# Mutating an antibody Fv against UDP-glucose 4-epimerase

The site on *Paraburkholderia* UDP-glucose 4-epimerase poses a mixed chemical problem. A strand and an acidic loop offer hydrogen-bonding groups, while a neighboring helix presents hydrophobic side chains among charged ones. A binder must cover the nonpolar surface without leaving buried polar groups unpaired.

Target sequence: MNLSGKVDGDGWTVTACARESGTEFGCLIGTSVAAPDGVVVREFTHDRNFSTPQEAVLDGLKQGMSWVDLTTSNTICAA

Starting Fv: VH: QVQLVQSGAEVKKPGASVKVSCKAFGYIFTRRKIHWVRQAPGQGLEWVGWIGAKRGNTNYAQKFQGRVTMTRDTSISTAYMELSRLRSDDTAVYYCARDLGLTLAFDIWGQGTMVTVSS VL: DIQMTQSPSSVSASVGDRVTIACRASESVSLMLNWYQQRPGKAPQLLIYASYLLQSGVPSRFSGSGSGTDFTLTINSLQPEDFATYYCQQDWDYPYTFGGGTKLEIK

Predicted structure:
Amino acid sequence: MNLSGKVDGDGWTVTACARESGTEFGCLIGTSVAAPDGVVVREFTHDRNFSTPQEAVLDGLKQGMSWVDLTTSNTICAA
Amino acid sequence: QVQLVQSGAEVKKPGASVKVSCKAFGYIFTRRKIHWVRQAPGQGLEWVGWIGAKRGNTNYAQKFQGRVTMTRDTSISTAYMELSRLRSDDTAVYYCARDLGLTLAFDIWGQGTMVTVSS
Amino acid sequence: DIQMTQSPSSVSASVGDRVTIACRASESVSLMLNWYQQRPGKAPQLLIYASYLLQSGVPSRFSGSGSGTDFTLTINSLQPEDFATYYCQQDWDYPYTFGGGTKLEIK
Repeated sequence: MNLSGKVDGDGWTVTACARESGTEFGCLIGTSVAAPDGVVVREFTHDRNFSTPQEAVLDGLKQGMSWVDLTTSNTICAA
Repeated sequence: QVQLVQSGAEVKKPGASVKVSCKAFGYIFTRRKIHWVRQAPGQGLEWVGWIGAKRGNTNYAQKFQGRVTMTRDTSISTAYMELSRLRSDDTAVYYCARDLGLTLAFDIWGQGTMVTVSS
Repeated sequence: DIQMTQSPSSVSASVGDRVTIACRASESVSLMLNWYQQRPGKAPQLLIYASYLLQSGVPSRFSGSGSGTDFTLTINSLQPEDFATYYCQQDWDYPYTFGGGTKLEIK
């Protein structure tokens, strides 16, 4: 059960990988953001667990995209 | 209310170039990518590439690399696709489409632009 | 390139029937699979994204399932407006390839 998702944006990438946590699913989120002097890569765990791996992946992508929007110092990305 | 409106049909000779426009209405143009997809008569769909409206980054399918150029003008919320060194098998309807953002599914499509390449 | 194979290439059915269309990817695309409907002379319209999520405004008689390499679109209780061509598409890896389409015709 290794569902994952990824979204390429304009100068960034977000990945989300579901992780089993007992009977629930967490999500490991990766972000990659282009910067003037290279690429900034981060990994972090979603702050919530989910009942299905599909929810974990989709919400993980959403959280990663929100993080990218904040990191690029613009307004919060619209859904 | 959300809408993509494309430029009109084009007839071209082999070796020429064509530039198709795609004007966006009803959403924040810089928040989504614009993809281009083509469909030859009686055939299926083929992804050409995307342009990010905010920064102008592009990603092209390898088979079009070197012949396609995608640009945009954020002041008029318009994306463009230019295809050069046209040949008869480039005859197709060219669609622009917006992705969802959360995934790269295409939720809004333009009406299509027929490009005919004939000698 | 990830090859997307649809089956059947065409199907004849009657109003009220249930139809299932299959899509197979040449390698795993996880849940990153979309379905489109295209009526003659019209642009495609999104039905399903992320394998199973219904796009806003799409009737509940449409459903999607699958992950990895094998995906299905199911149409319950066909309506006259459902006679069209259906395409799957993966958005996992470049280039974002489409299936060859399935034409659904009136029996």

Binder residues carry H: or L: for the heavy or light chain, target residues have no prefix, and numbering is sequential along each chain. All structures and binding effects are computed, not measured. Each trial is compared with the parent sequence, the best design up to that point.

## 1. L:Ser30Met

Predicted affinity following L:Ser30Met increases relative to the starting Fv. In CDR-L1, serine's hydrogen bond to the Ser4 backbone gives way to methionine packing against Met1 and Ser4, and L:Leu31 gains contact with Leu58. Longer reach appears to outweigh the lost bond, and the mutation is kept.

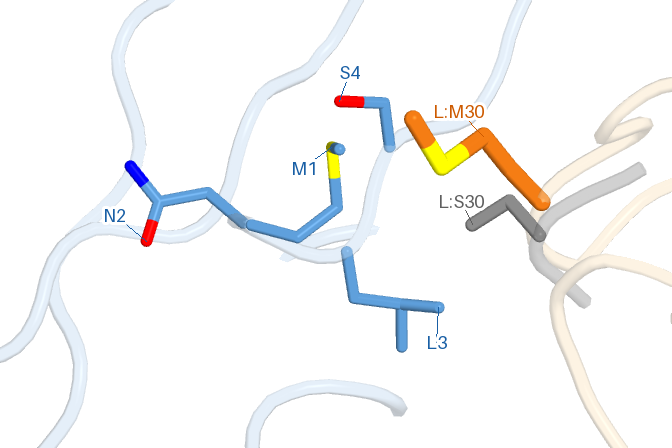
L:Ser30Met, with the old side chain gray, the new one orange and target residues Met1 through Ser4 blue. Here and below, any dashes link polar atoms that lie close in one sampled model; only those that persist from model to model count as bonds in the text.

## 2. H:Lys54Arg

With H:Lys54Arg, modelled binding holds steady. This CDR-H2 lysine only grazes Asp10, whereas arginine hydrogen-bonds to the Thr72 backbone. The new bond brings no clear benefit, so lysine stays.

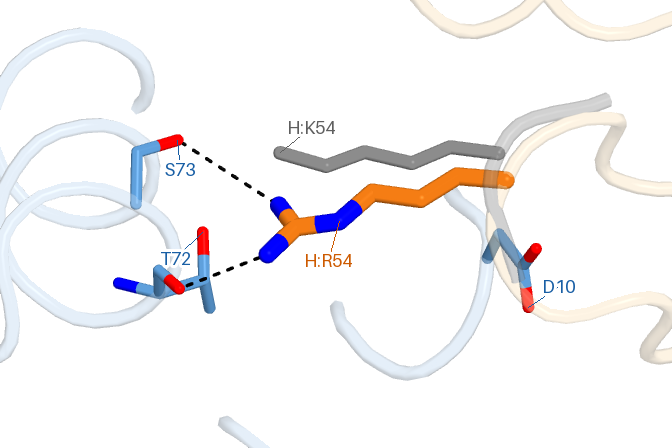
H:Lys54Arg beside target Asp10, Thr72 and Ser73.

## 3. L:Leu31Ile

The predicted effect of L:Leu31Ile is to weaken binding. Isoleucine still meets Leu3, Val57 and Leu58, but loses leucine's Gln54 contact and backbone hydrogen bond with Ser4. Branching nearer the backbone may fit poorly between strand and helix. Leucine is retained.

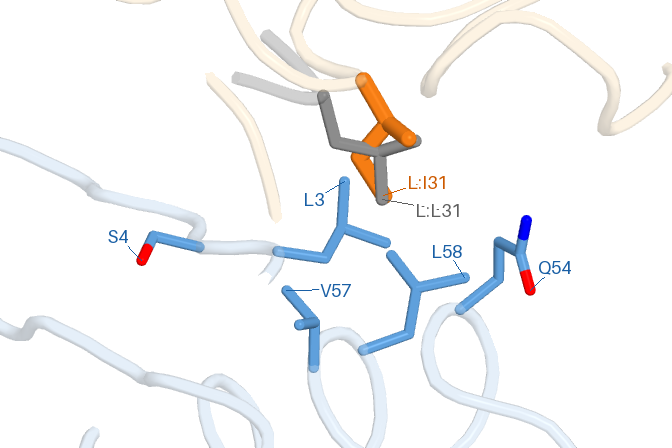
L:Leu31Ile among target Leu3, Ser4, Gln54, Val57 and Leu58.

## 4. H:Gly52Lys + L:Leu53Tyr

Computed affinity following H:Gly52Lys + L:Leu53Tyr decreases sharply. In the parent sequence, the CDR-H2 glycine brushes Asp10 and the CDR-L2 leucine rests on Leu58. The variant cannot be placed reliably on the target, so contacts cannot explain the loss. Either larger side chain might cause crowding, and neither is kept.

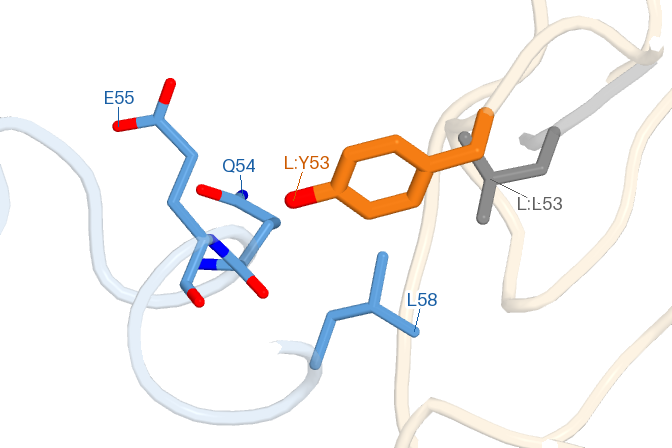
L:Leu53Tyr with target Gln54, Glu55 and Leu58.

## 5. H:Leu102Tyr

With H:Leu102Tyr, predicted binding rises. Leucine in CDR-H3 contacts Leu61 and Lys62, and tyrosine extends this coverage to Leu58 and Met65, suggesting that a broad ring suits the helix face. L:Met32 also gains Leu61, although L:Leu31 and L:Tyr52 lose Leu58. Tyrosine joins the parent sequence.

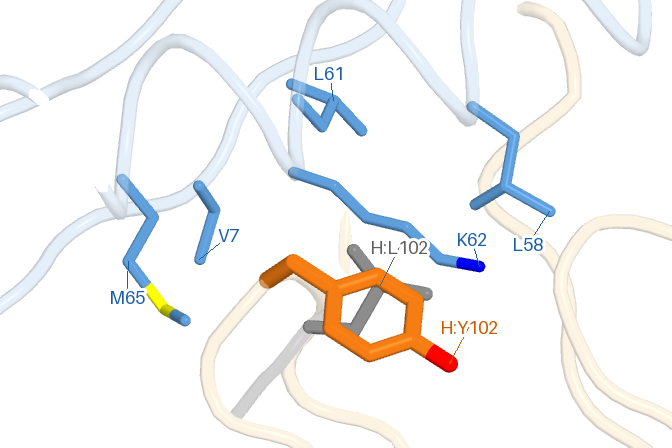
H:Leu102Tyr with target Leu58, Leu61, Lys62 and Met65.

## 6. L:Met30Asp + L:Tyr96Gln

L:Met30Asp + L:Tyr96Gln is expected to weaken binding. Aspartate adds hydrogen bonds to the existing Ser4 contact, but glutamine in CDR-L3 loses tyrosine's bond to Asp8. L:Tyr94 engages Asp8 instead, while Lys6 loses its hydrogen bond with L:Trp92 and salt bridge with L:Asp93. Either mutation could be responsible, and both are dropped.

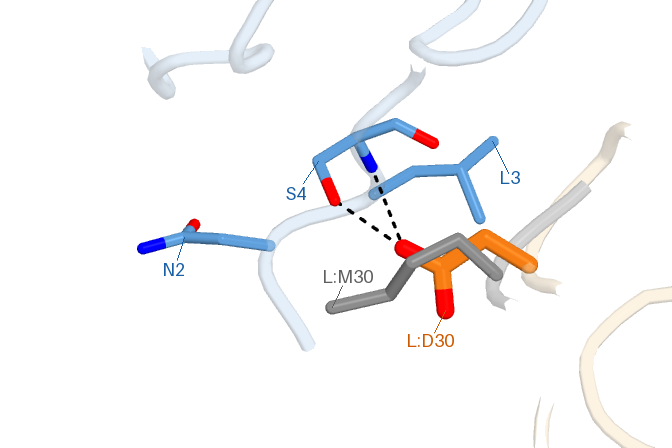
L:Met30Asp beside target Asn2, Leu3 and Ser4.

## 7. H:Lys33Arg

Modelled affinity following H:Lys33Arg decreases. Arginine in CDR-H1 preserves the hydrogen bond to the Asp8 backbone but not the packing against Gly9. H:Arg55 and H:Gly56 also lose their backbone bonds to Asp10, so the bulkier cation may disturb the acidic loop's fit. Lysine stays.

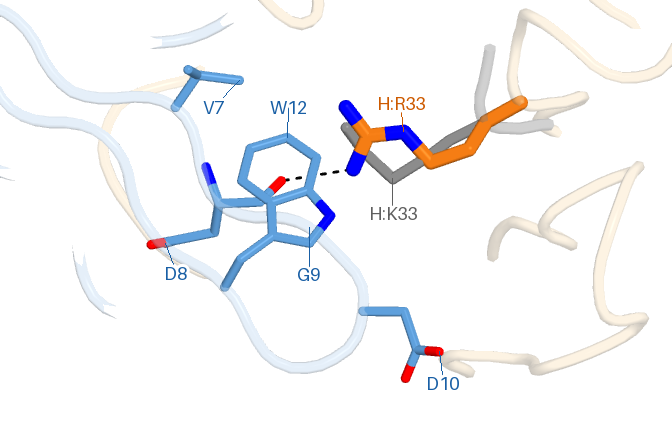
H:Lys33Arg with target Asp8, Gly9 and Asp10.

## 8. H:Gly52Ala + L:Leu31Ile

With H:Gly52Ala + L:Leu31Ile, computed binding drops. Alanine makes fuller contact with Asp10 than glycine does, but H:Arg55 releases Asp10 and H:Lys33 loses its Asp8 bond. Isoleucine again gives up Gln54. Because it is unfavorable alone in trial 3, alanine's share is uncertain. Neither is kept.

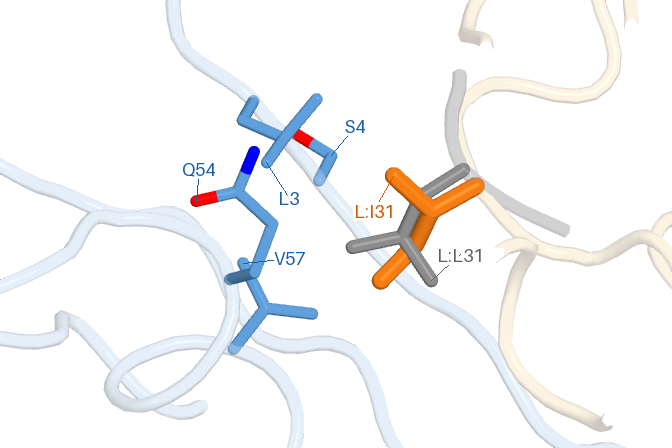
L:Leu31Ile among target Leu3, Ser4, Gln54 and Val57.

## 9. L:Met32Trp

The predicted effect of L:Met32Trp is weaker binding. Tryptophan keeps methionine's contacts with Gly5 and Leu61, adds Ser4, Val57 and Leu58, and hydrogen-bonds to the Ser4 backbone. However, L:Trp92 loses Ser4, L:Leu31 loses Val57 and H:Tyr102 loses Leu58. The large ring seems to displace its neighbors, and it is not retained.

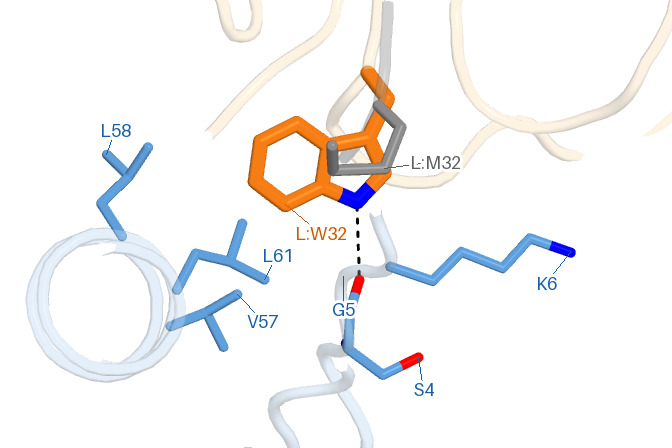
L:Met32Trp with target Ser4, Gly5, Val57, Leu58 and Leu61.

## 10. H:Gly52Arg

Predicted affinity following H:Gly52Arg decreases steeply. Glycine lies beside Asp10, whereas arginine merely skims Trp12 and Thr72. H:Lys33 loses its Asp8 bond and Gly9 contact, and H:Arg55 its Asp10 bond. Together with the lysine and alanine variants, this suggests little room for a side chain. Glycine stays.

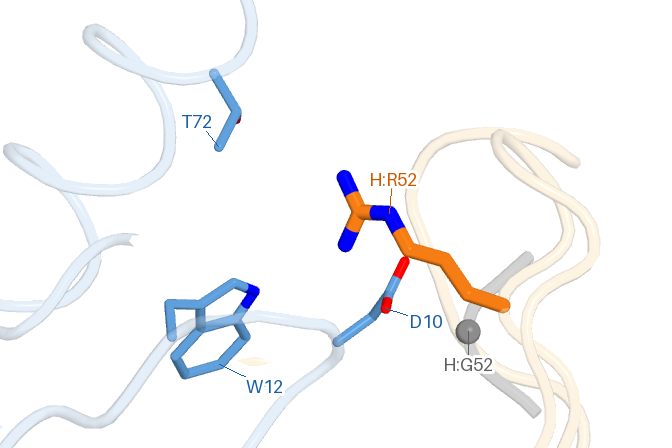
H:Gly52Arg near target Asp10, Trp12 and Thr72.

## 11. L:Met30Gln + L:Tyr52Met

With L:Met30Gln + L:Tyr52Met, modelled binding is about level. Glutamine retains the Ser4 packing and adds a bond to its backbone, while methionine takes over tyrosine's Gln54 contact. The preserved packing may explain the tolerance. The parent sequence is unchanged.

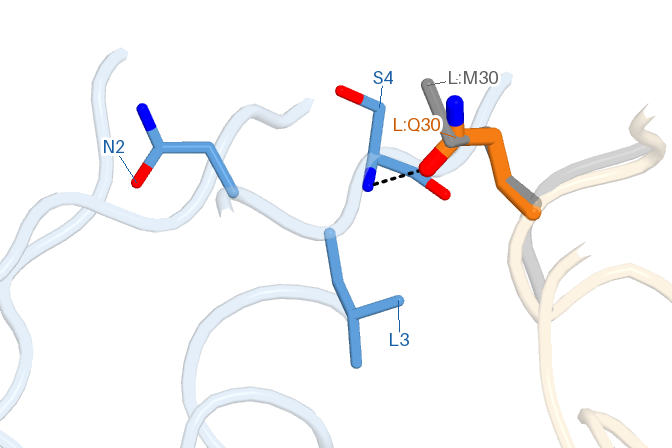
L:Met30Gln beside target Asn2, Leu3 and Ser4.

## 12. H:Tyr102Met

H:Tyr102Met is predicted to weaken binding. Tyrosine's packing along the helix gives way to glancing contacts with Val7, Leu58, Leu61 and Met65. A flexible chain apparently cannot replace the ring, even with a new salt bridge between H:Arg31 and Asp69. Tyrosine remains.

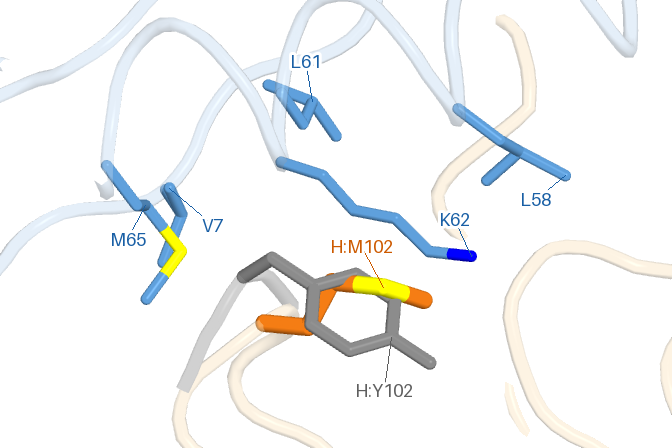
H:Tyr102Met with target Val7, Leu58, Leu61, Lys62 and Met65.

## 13. H:Thr103Gly

Computed affinity following H:Thr103Gly decreases greatly. Threonine only lightly touches Val7, Leu58 and Leu61, as glycine does Val7 and Asp8. Yet the binder shifts, H:Tyr102 loses Leu58 and Leu61, and H:Gly56 loses its Asp10 bond. Threonine may support a CDR-H3 shape that flexible glycine cannot hold, and it is retained.

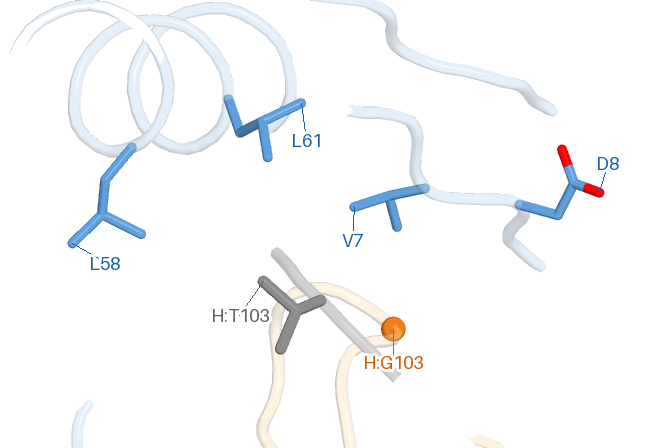
H:Thr103Gly near target Val7, Asp8, Leu58 and Leu61.

## 14. H:Lys54Phe

With H:Lys54Phe, predicted binding holds steady. Lysine's marginal contacts become packing against Thr72 and Ile76 and a backbone bond to Asp10. Lost hydrogen bonds from L:Trp92 to Lys6 and from L:Tyr96 to Asp8 may offset these gains. Lysine stays.

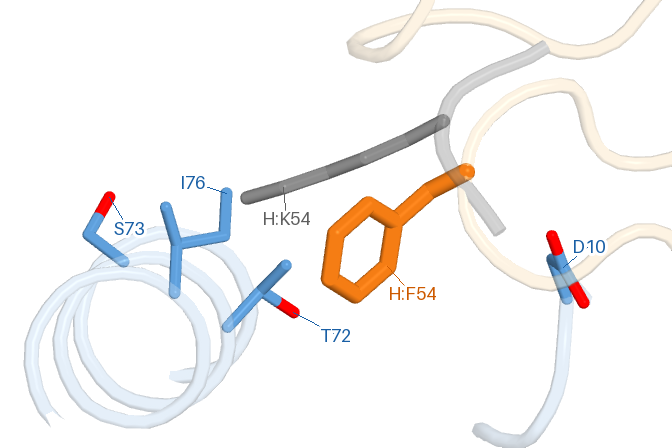
H:Lys54Phe with target Asp10, Thr72, Ser73 and Ile76.

## 15. H:Asn57Arg + L:Met32Gln

The modelled effect of H:Asn57Arg + L:Met32Gln is to strengthen binding. Arginine loses asparagine's side-chain bond to Asp10, keeps the backbone bond and packing there, and reaches Gly11. Glutamine trades methionine's Gly5 and Leu61 contacts for a hydrogen bond to the Lys6 backbone. L:Ala50 and L:Tyr52 take over Leu58 from H:Tyr102, and the L:Asp93 salt bridge to Lys6 is lost.

Positive charge near the acidic loop and an amide beside the strand could each help, but their contributions cannot be separated. Both enter the parent sequence.

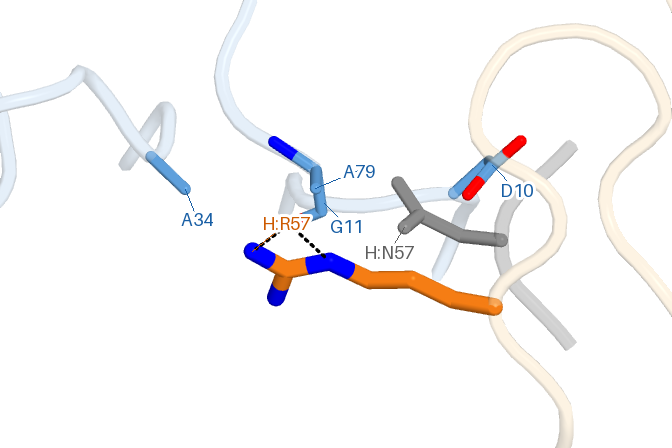
H:Asn57Arg near target Asp10, Gly11, Ala34 and Ala79.

## 16. H:Tyr102Leu

Predicted affinity following H:Tyr102Leu decreases. Tyrosine now lies against Lys62 and Met65, while leucine meets Leu61 and Lys62. H:Trp50 also loses Gly9 and Asp10. The ring's fuller contact with Met65 may matter, and tyrosine is kept.

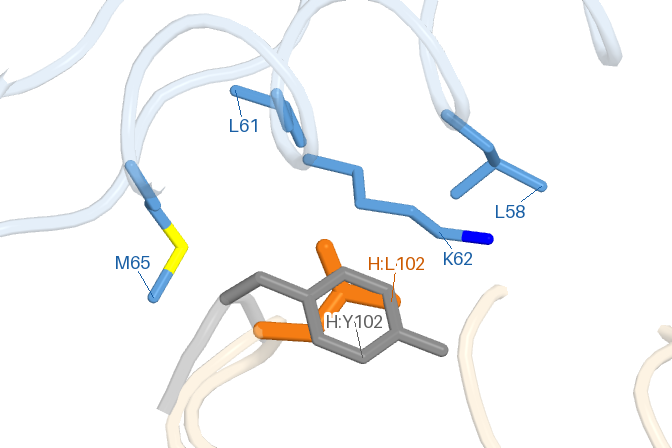
H:Tyr102Leu with target Leu58, Leu61, Lys62 and Met65.

## 17. H:Arg55Asn + L:Met30Ser

With H:Arg55Asn + L:Met30Ser, computed binding drops. Asparagine holds Asp10 but lacks arginine's reach to Gly11 and Ala34. Serine exchanges packing against Leu3 and Ser4 for a bond to the Ser4 backbone. H:Lys54, H:Arg57 and L:Trp92 also lose backbone hydrogen bonds. Both shortened side chains may contribute, and neither is adopted.

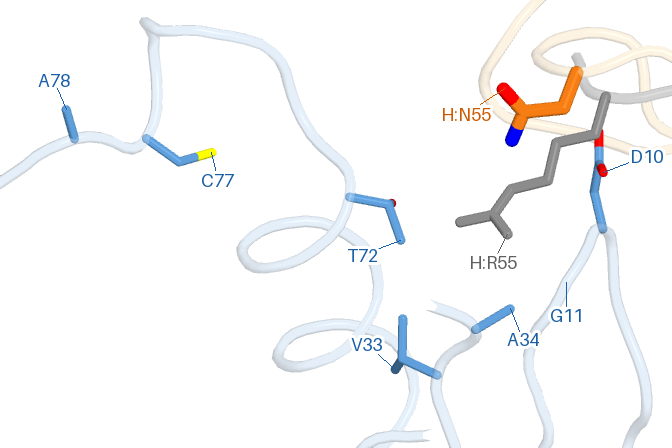
H:Arg55Asn near target Asp10, Gly11, Val33 and Ala34.

## The resulting design and the target's preferences

The best design carries L:Ser30Met + H:Leu102Tyr + H:Asn57Arg + L:Met32Gln. It has a confidently modelled interface and is predicted to bind far better than the starting Fv.

Final Fv: VH: QVQLVQSGAEVKKPGASVKVSCKAFGYIFTRRKIHWVRQAPGQGLEWVGWIGAKRGRTNYAQKFQGRVTMTRDTSISTAYMELSRLRSDDTAVYYCARDLGYTLAFDIWGQGTMVTVSS VL: DIQMTQSPSSVSASVGDRVTIACRASESVMLQLNWYQQRPGKAPQLLIYASYLLQSGVPSRFSGSGSGTDFTLTINSLQPEDFATYYCQQDWDYPYTFGGGTKLEIK

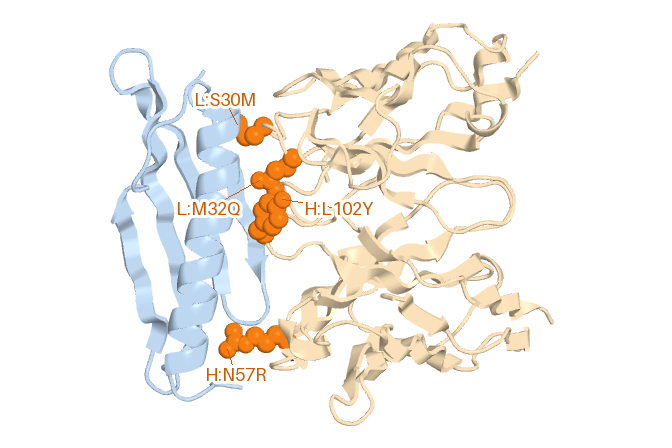
The final complex, with the target pale blue, the binder pale orange and side chains that differ from the start as orange spheres.

At the acidic loop, the predictions favor backbone hydrogen bonds from H:Lys54 through H:Arg57 to Asp10, supported by H:Lys33 at Asp8 and Gly9 and by compact H:Gly52. Arginines at H:55 and H:57 extend the contact, though neither is tested alone. H:54 tolerates both basic and aromatic side chains.

Along the helix, they favor an aromatic tyrosine at H:102 with H:Thr103 beside it, and L:Leu31 bridging to the strand. The strand appears to suit a long, uncharged side chain at L:30 and hydrogen bonds from L:Gln32 and L:Trp92 to Lys6, although glutamine's benefit is seen only in a pair.

The predictions argue against long side chains at H:52, arginine at H:33, glycine at H:103, isoleucine at L:31 and tryptophan at L:32. Overall, they favor added reach that leaves the binder's hydrogen bonding to the acidic loop largely intact.